# Designing a minibinder against ribosomal protein uL18

The target is large ribosomal subunit protein uL18 from a Candidatus Woesearchaeota archaeon.

Target sequence: MTQYKRRRKSRTDYNARLNLIKSGKLRLVARMSLKNIILQIIEYKKDGDVVLIAAHSNELKRYGWLYSKTNISAAYLLGLLVAIKAKKKNFKEAIFDSGLKKAIHSGVLFAVLNGAVNGGLKIPHNPDIFPTEARINGEHVAKYAKMLNNEEYTKRFGNYAKLNLKPEDMKKKFDEAKNNILRS

Starting binder: QEYSAEQIEIIQEMGDIILVVADENPNIDEEPVYDAVVENPTTDFEAAVRTLLEALERSEEEAEEEEEQ

Backbone model:
Amino acid sequence: MTQYKRRRKSRTDYNARLNLIKSGKLRLVARMSLKNIILQIIEYKKDGDVVLIAAHSNELKRYGWLYSKTNISAAYLLGLLVAIKAKKKNFKEAIFDSGLKKAIHSGVLFAVLNGAVNGGLKIPHNPDIFPTEARINGEHVAKYAKMLNNEEYTKRFGNYAKLNLKPEDMKKKFDEAKNNILRS
Amino acid sequence: QEYSAEQIEIIQEMGDIILVVADENPNIDEEPVYDAVVENPTTDFEAAVRTLLEALERSEEEAEEEEEQ
Repeated sequence: MTQYKRRRKSRTDYNARLNLIKSGKLRLVARMSLKNIILQIIEYKKDGDVVLIAAHSNELKRYGWLYSKTNISAAYLLGLLVAIKAKKKNFKEAIFDSGLKKAIHSGVLFAVLNGAVNGGLKIPHNPDIFPTEARINGEHVAKYAKMLNNEEYTKRFGNYAKLNLKPEDMKKKFDEAKNNILRS
Repeated sequence: QEYSAEQIEIIQEMGDIILVVADENPNIDEEPVYDAVVENPTTDFEAAVRTLLEALERSEEEAEEEEEQ
């Protein structure tokens, strides 16, 4: 009983993974947790997958991005970073693998894909799935912050002041981080 | 259900904002906000909007309680 249930669950995960691996192309794998995004470009090999390129959302602070590591802006920047890393190693194309999570139209996972494509990776996609540029660069958050009175602003963004950050600067900081990644 | 492009844009913009607010504030339980924004934002428009607004209201209430300490 217990062995069969464990084998069934493991077999289901293996079957989904095997179908993706049998495509024969490099895979851009996106893994999101509550606090971080991890991107890997993976090649299947007989003895196990080989991670060729990796980018972790913690790296974004190195490029000047100190805001959320899991929001739509961070997702785009990390997709861009992994593509720039891949370009340096002459990897030109991949297929997108969001893992077990379903990618939502104009959502965070498609922001990753958007950044990777704009960073120079050839990845099959429908261009209509990408979020708007104003959402990606954080302009909507900056506009929201400007609409708040002092009491609301303090309640919602007060912790940013402790970090010497302003949500109103998000577009500027996004553009700076993007340029820093492109120059790396 | 069928949503207009404007309704979908509003949901996604609100979700992006709420996710930033929740992630920035350590007193907010991020998991319900993350689930609403990332996992289920457009499956049911009315439920998604209600979930996002409730998450935002909870974050405001928790910030107010912290200030009163």

All structures and outcomes here come from computation, not from laboratory measurement.

## Design 1

Problem: What happens on mutating glutamine 12 to glycine, aspartate 23 to glutamate and glutamate 24 to leucine, all in the binder's first helix?

Solution: The modelled interface deteriorates, so the starting binder remains the running best. Originally, binder Gln12 hydrogen-bonds to target Arg135, Asp23 forms a salt bridge with target Lys35, and Glu24 hydrogen-bonds to the target backbone at Asn159 and Tyr160. The mutant cannot be placed confidently. Glycine and leucine offer no side-chain hydrogen bonds, which may contribute.

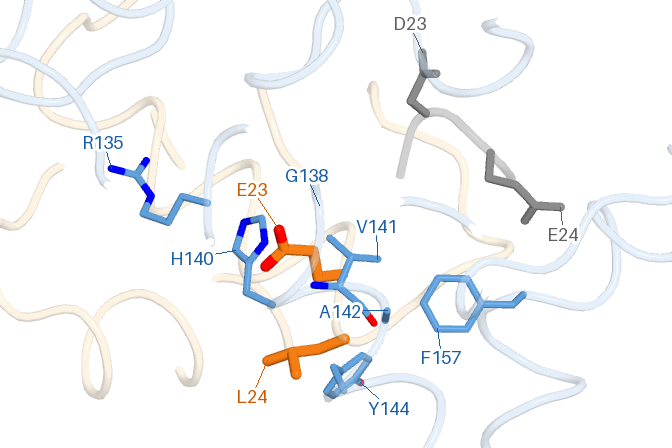
Glutamate 24 to leucine and aspartate 23 to glutamate, overlaid on the earlier pose, with old side chains gray, new ones orange and target residues, including Val141 and Phe157, blue. Dashes in these pictures mark polar contacts in a single prediction; the discussion ignores those that don't recur across predictions.

## Design 2

Problem: How does the binder fare with glutamine 12 to alanine alone?

Solution: It falls far behind in the prediction and is discarded. No reliable pose emerges. Alanine's methyl group can reproduce neither glutamine's reach nor its hydrogen bond to target Arg135, suggesting that this contact helps anchor the helix.

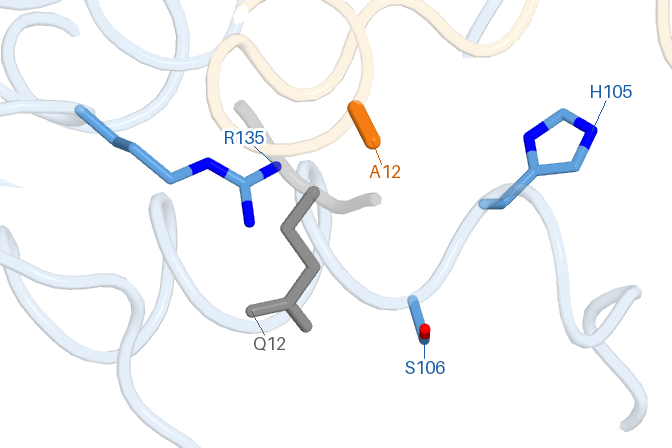
Glutamine 12 to alanine, with target His105, Ser106 and Arg135.

## Design 3

Problem: What follows from valine 20 to leucine and glutamate 24 to phenylalanine in the binder's first helix, plus glutamate 39 to aspartate in its second?

Solution: The calculation strongly disfavors the trio, which is dropped. In the running best, binder Val20 rests against target Asn71, Val141 and Tyr160, while Glu39 only grazes target Ile104. The mutant's placement is uncertain. Leucine may be too bulky, and phenylalanine's ring cannot replace glutamate's hydrogen bonds to the target backbone.

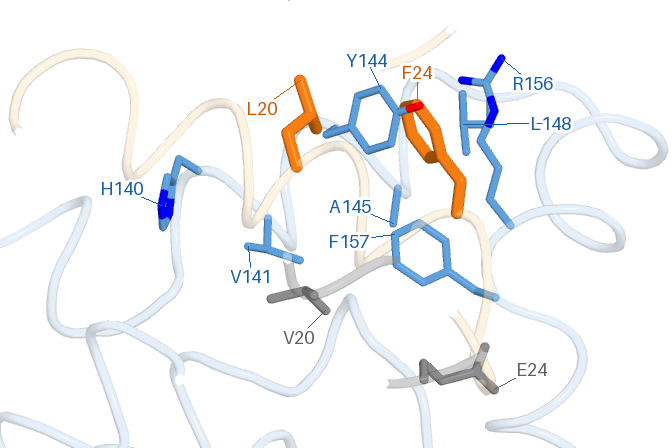
Glutamate 24 to phenylalanine and valine 20 to leucine, overlaid on the earlier pose near target Val141, Tyr144 and Phe157.

## Design 4

Problem: What does isoleucine 17 to glutamate do in the binder's first helix?

Solution: The design underperforms in silico, so isoleucine stays. Binder Ile17 nestles against target Val141 and Tyr144, whereas the mutant finds no convincing pose. Burying a charge against these largely nonpolar side chains is probably costly.

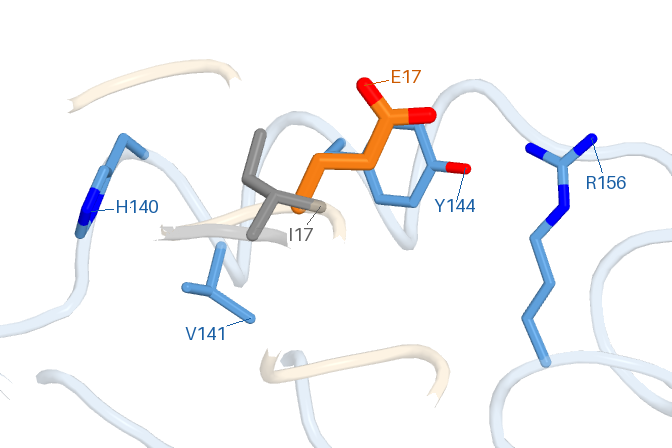
Isoleucine 17 to glutamate, overlaid on the earlier pose near target His140, Val141 and Tyr144.

## Design 5

Problem: One turn earlier on that binder helix, what does glutamate 13 to glutamine do?

Solution: The modelled interface improves greatly, making this the running best. Both side chains lie against target Arg135 and His140, but the pose shifts. Binder Ile18 gains contact with target Ile104, and Leu19 with target Ile104 and His105. Meanwhile, binder Val20 leaves target Tyr160, and Val21 leaves target Arg156 and Phe157. Replacing a charge with a similarly sized neutral amide may let this acidic helix settle into better hydrophobic packing.

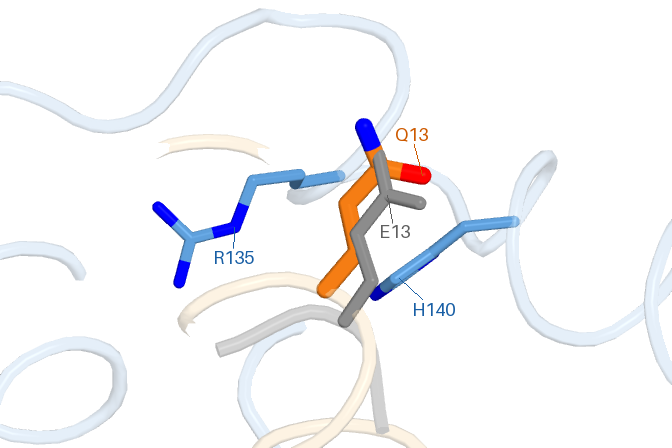
Glutamate 13 to glutamine, beside target Arg135 and His140.

## Design 6

Problem: How does a charge reversal, glutamate 46 to lysine, play out in the binder's third helix?

Solution: The prediction is about level, and the mutation is not kept. Either side chain touches target Met147, probably through its hydrocarbon stem, which would leave the charge at the tip unimportant. Binder Leu53 gains contact with target Glu152, without evident benefit.

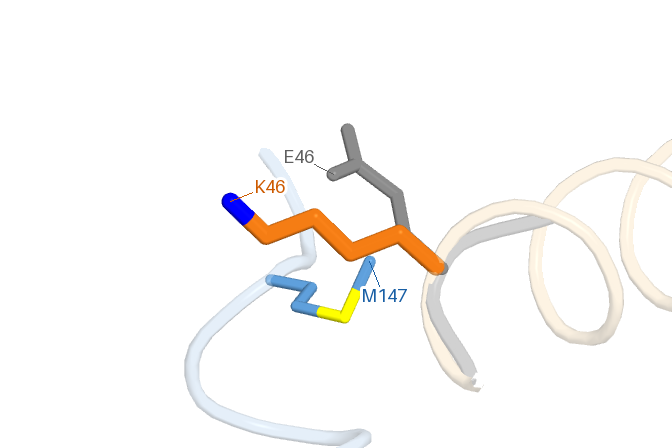
Glutamate 46 to lysine, beside target Met147.

## Design 7

Problem: What comes of glutamate 2 to arginine and serine 4 to threonine in the binder's opening loop, together with glutamine 13 to leucine?

Solution: The design roughly ties by the score, so the running best stands. Neither loop position holds a steady target contact before or after. Binder Leu13 lies against target Arg135 and His140 as glutamine does, hinting that being uncharged matters more here than having an amide.

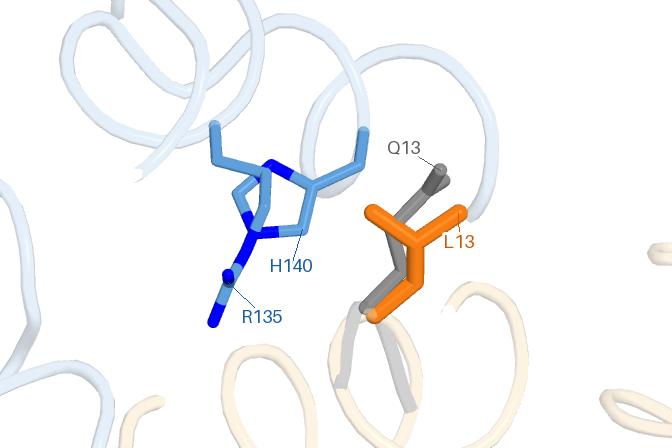
Glutamine 13 to leucine, beside target Arg135 and His140.

## Design 8

Problem: How does the binder respond to leucine 19 to phenylalanine in its first helix, with valine 49 to alanine and glutamate 57 to leucine in its third?

Solution: It is inferior by the score and is set aside. Binder Phe19 keeps target His105 but trades target Ile104 for Met32. Binder Ala49 still meets target Tyr144 and Met147, and position 57 still just brushes target Arg156. Elsewhere, binder Phe45 gains target His140, but Ile18 loses target Ile104 and Val21 loses target Tyr144. Poorer hydrophobic packing is a plausible cause, though no mutation is isolated.

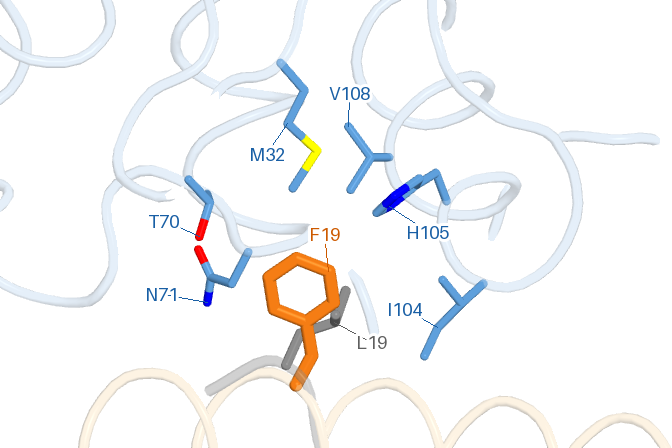
Leucine 19 to phenylalanine, near target Met32, Ile104 and His105.

## Design 9

Problem: What results from glutamate 9 to isoleucine in the binder's first helix, plus valine 49 to isoleucine and glutamate 60 to phenylalanine in its third?

Solution: The design underperforms badly in silico and is dropped. Beforehand, binder Glu9 skims target Thr132 and Arg135, Val49 sits against target Tyr144 and Met147, and Glu60 forms salt bridges with target Lys155 and Arg156. Phenylalanine cannot pair with those charges, but without a dependable new pose, that explanation is tentative.

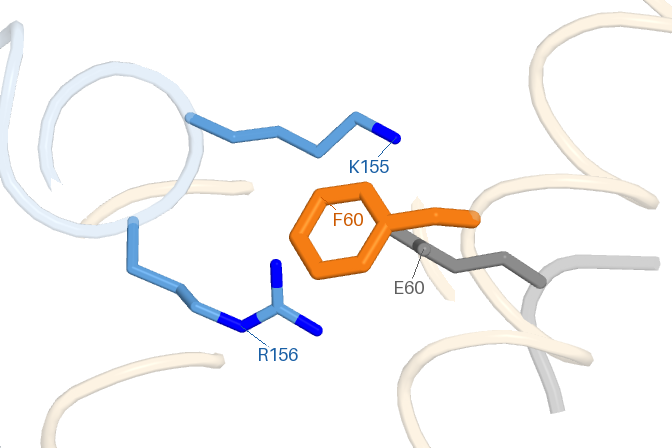
Glutamate 60 to phenylalanine, with target Lys155 and Arg156.

## Design 10

Problem: What if the binder takes glutamine 12 to phenylalanine and leucine 19 to isoleucine, along with leucine 56 to valine in its third helix?

Solution: The modelled interface deteriorates sharply, and nothing is retained. The pose becomes uncertain. Phenylalanine cannot supply glutamine's hydrogen bond to target Arg135. Isoleucine and valine branch nearer the backbone than leucine, which might disturb the fit of binder position 19 against target Ile104 and His105, and of position 56 against target Arg156.

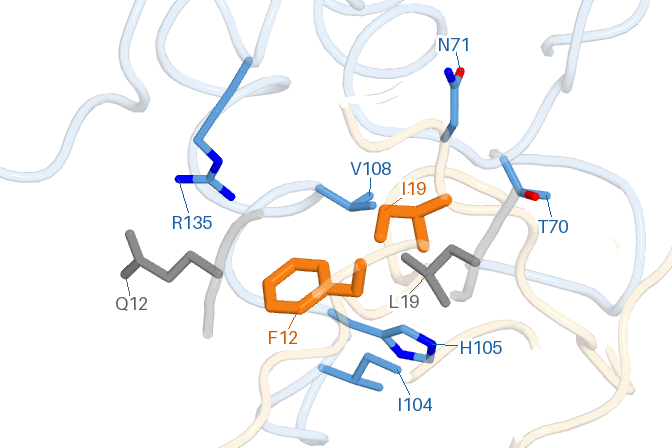
Leucine 19 to isoleucine and glutamine 12 to phenylalanine, overlaid on the earlier pose near target Ile104, His105 and Arg135.

## Design 11

Problem: How do glutamine 12 to lysine and aspartate 23 to proline combine with tyrosine 34 to phenylalanine in the binder's second helix?

Solution: They come out far behind in the prediction and are abandoned. In the running best, binder Asp23 holds target Lys35 by a salt bridge and a backbone hydrogen bond, while Tyr34 leans on target Ala103 and Ile104. The mutant has no trustworthy placement. Its new lysine may repel target Arg135, and proline removes a charge and could distort the helix.

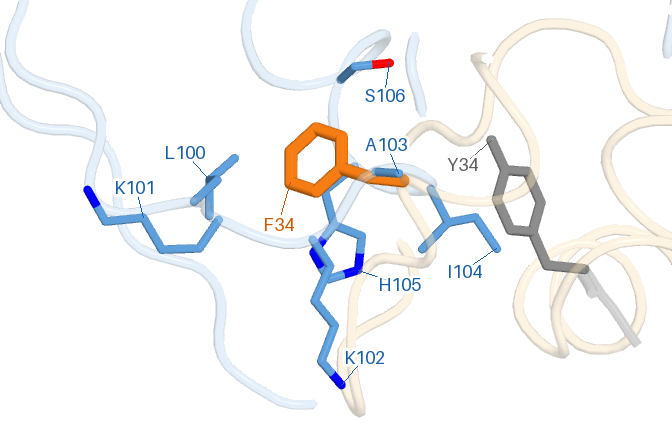
Tyrosine 34 to phenylalanine, overlaid on the earlier pose near target Lys102, Ala103 and Ile104.

## Design 12

Problem: What is the effect of aspartate 16 to threonine, isoleucine 17 to leucine and valine 21 to isoleucine, along the binder's first helix?

Solution: The design is far inferior by the score, leaving the running best unchanged. Binder Asp16 forms a salt bridge with target Arg135, hydrogen-bonds to target His140 and touches target Ile72; threonine keeps only the last contact. Binder Leu17 retains target His140, Val141 and Tyr144, and Ile21 retains target Tyr144. Elsewhere, binder Asp23 loses its backbone hydrogen bond to target Lys35, and Leu52 parts from target Tyr144. Losing aspartate's polar network seems the likeliest cause.

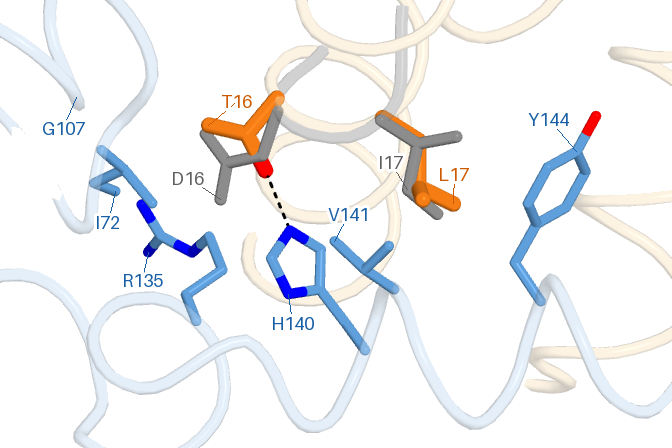
Isoleucine 17 to leucine and aspartate 16 to threonine, near target Ile72, Arg135, His140 and Tyr144.

## Design 13

Problem: With one mutation in each binder helix, how do isoleucine 18 to valine, tyrosine 34 to methionine and phenylalanine 45 to tryptophan fare?

Solution: The calculation disfavors them, and none is kept. Binder Trp45 covers target Lys143, Tyr144 and Met147, as phenylalanine does. However, binder Val18 and Met34 make no lasting target contact, whereas both predecessors reach target Ile104. Uncovering that hydrophobic side chain probably contributes.

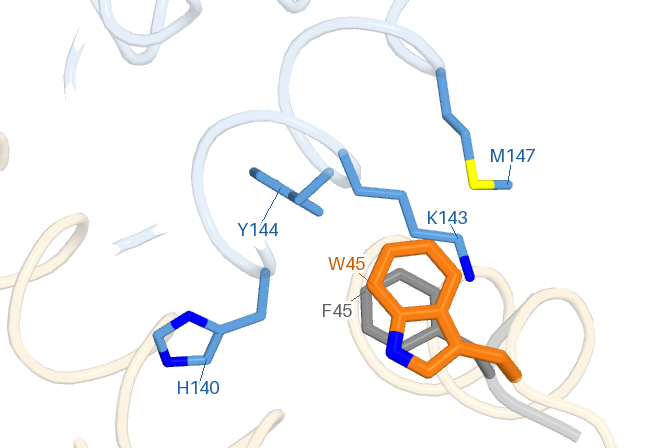
Phenylalanine 45 to tryptophan, with target His140, Lys143, Tyr144 and Met147.

## Design 14

Problem: What happens with threonine 51 to isoleucine, leucine 53 to glutamate and glutamate 67 to alanine, all in the binder's third helix?

Solution: The design outperforms the running best in silico and replaces it. Binder Leu53 touches target Tyr144 and Leu148. Glutamate keeps the contact with that leucine, hydrogen-bonds to the tyrosine and forms a salt bridge with target Arg156, although it also lies against the like-charged target Glu152. Binder Arg50 gains a salt bridge to target Glu152, perhaps easing the repulsion, and a hydrogen bond to the backbone of target Met147. Binder positions 51 and 67 have no steady target contact before or after, so this polar network is the probable source of the gain, though Glu53 is not tested alone.

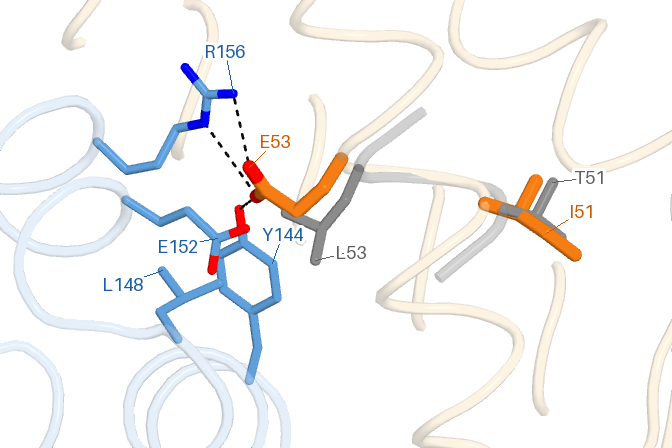
Leucine 53 to glutamate and threonine 51 to isoleucine, with target Tyr144, Leu148, Glu152 and Arg156.

## Design 15

Problem: How does the binder handle aspartate 16 to histidine in its first helix, with valine 49 to phenylalanine and leucine 52 to valine in its third?

Solution: The modelled interface deteriorates severely, and the mutations are discarded. In a different pose, binder His16 keeps none of aspartate's contacts with target Ile72, Arg135 and His140. Binder Phe49 meets target Glu152 instead of Tyr144 and Met147, and Val52 loses target Tyr144. Both the missing charge and the reshaped hydrophobic face could be responsible.

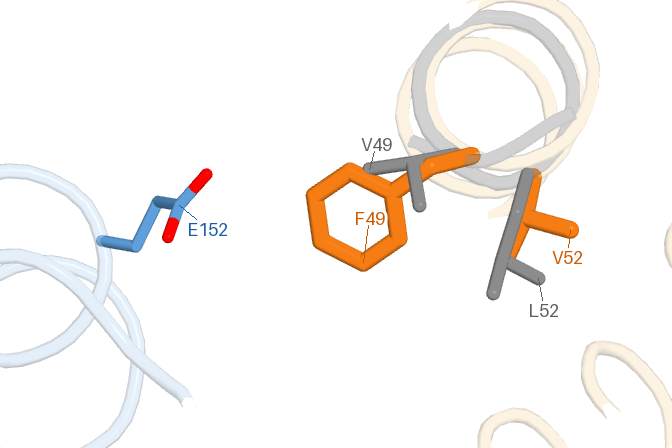
Valine 49 to phenylalanine and leucine 52 to valine, with target Glu152 and the old binder overlaid on the new pose.

## What the predictions favor

The overall best is design 14, far ahead of the start in the prediction and with a confidently modelled interface. It carries glutamate 13 to glutamine, threonine 51 to isoleucine, leucine 53 to glutamate and glutamate 67 to alanine.

Final binder: QEYSAEQIEIIQQMGDIILVVADENPNIDEEPVYDAVVENPTTDFEAAVRILEEALERSEEEAEEEAEQ

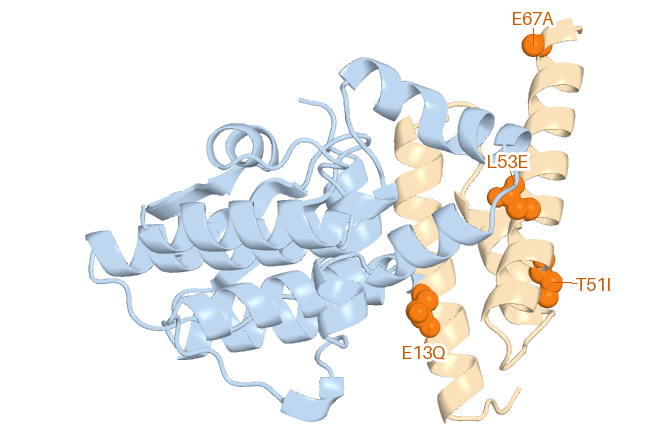
The final complex, with the target pale blue, the binder pale orange and side chains that differ from the start as orange spheres.

On the binder's first helix, the predictions favor polar Gln12 and acidic Asp16 facing target Arg135 and His140, with an uncharged residue at 13. Binder Ile17, Val20 and Val21 supply aliphatic packing around target Val141 and Tyr144, while binder Ile18, Leu19 and the second helix's Tyr34 cover target Ile104. Binder Asp23 pairs with target Lys35.

On the binder's third helix, the favored design sets hydrophobic Phe45, Val49 and Leu52 against the target's Tyr144 and Met147 patch. Binder Arg50 complements target Glu152, and binder Glu53 and Glu60 face the target's basic Lys155 and Arg156 patch.

The calculations argue most directly against alanine at binder position 12 and negative charge at 13 or 17. Combined mutations also suggest avoiding the loss of the binder's acids at 16, 23 and 60, hydrophobic replacements at 24, and any change that uncovers target Ile104.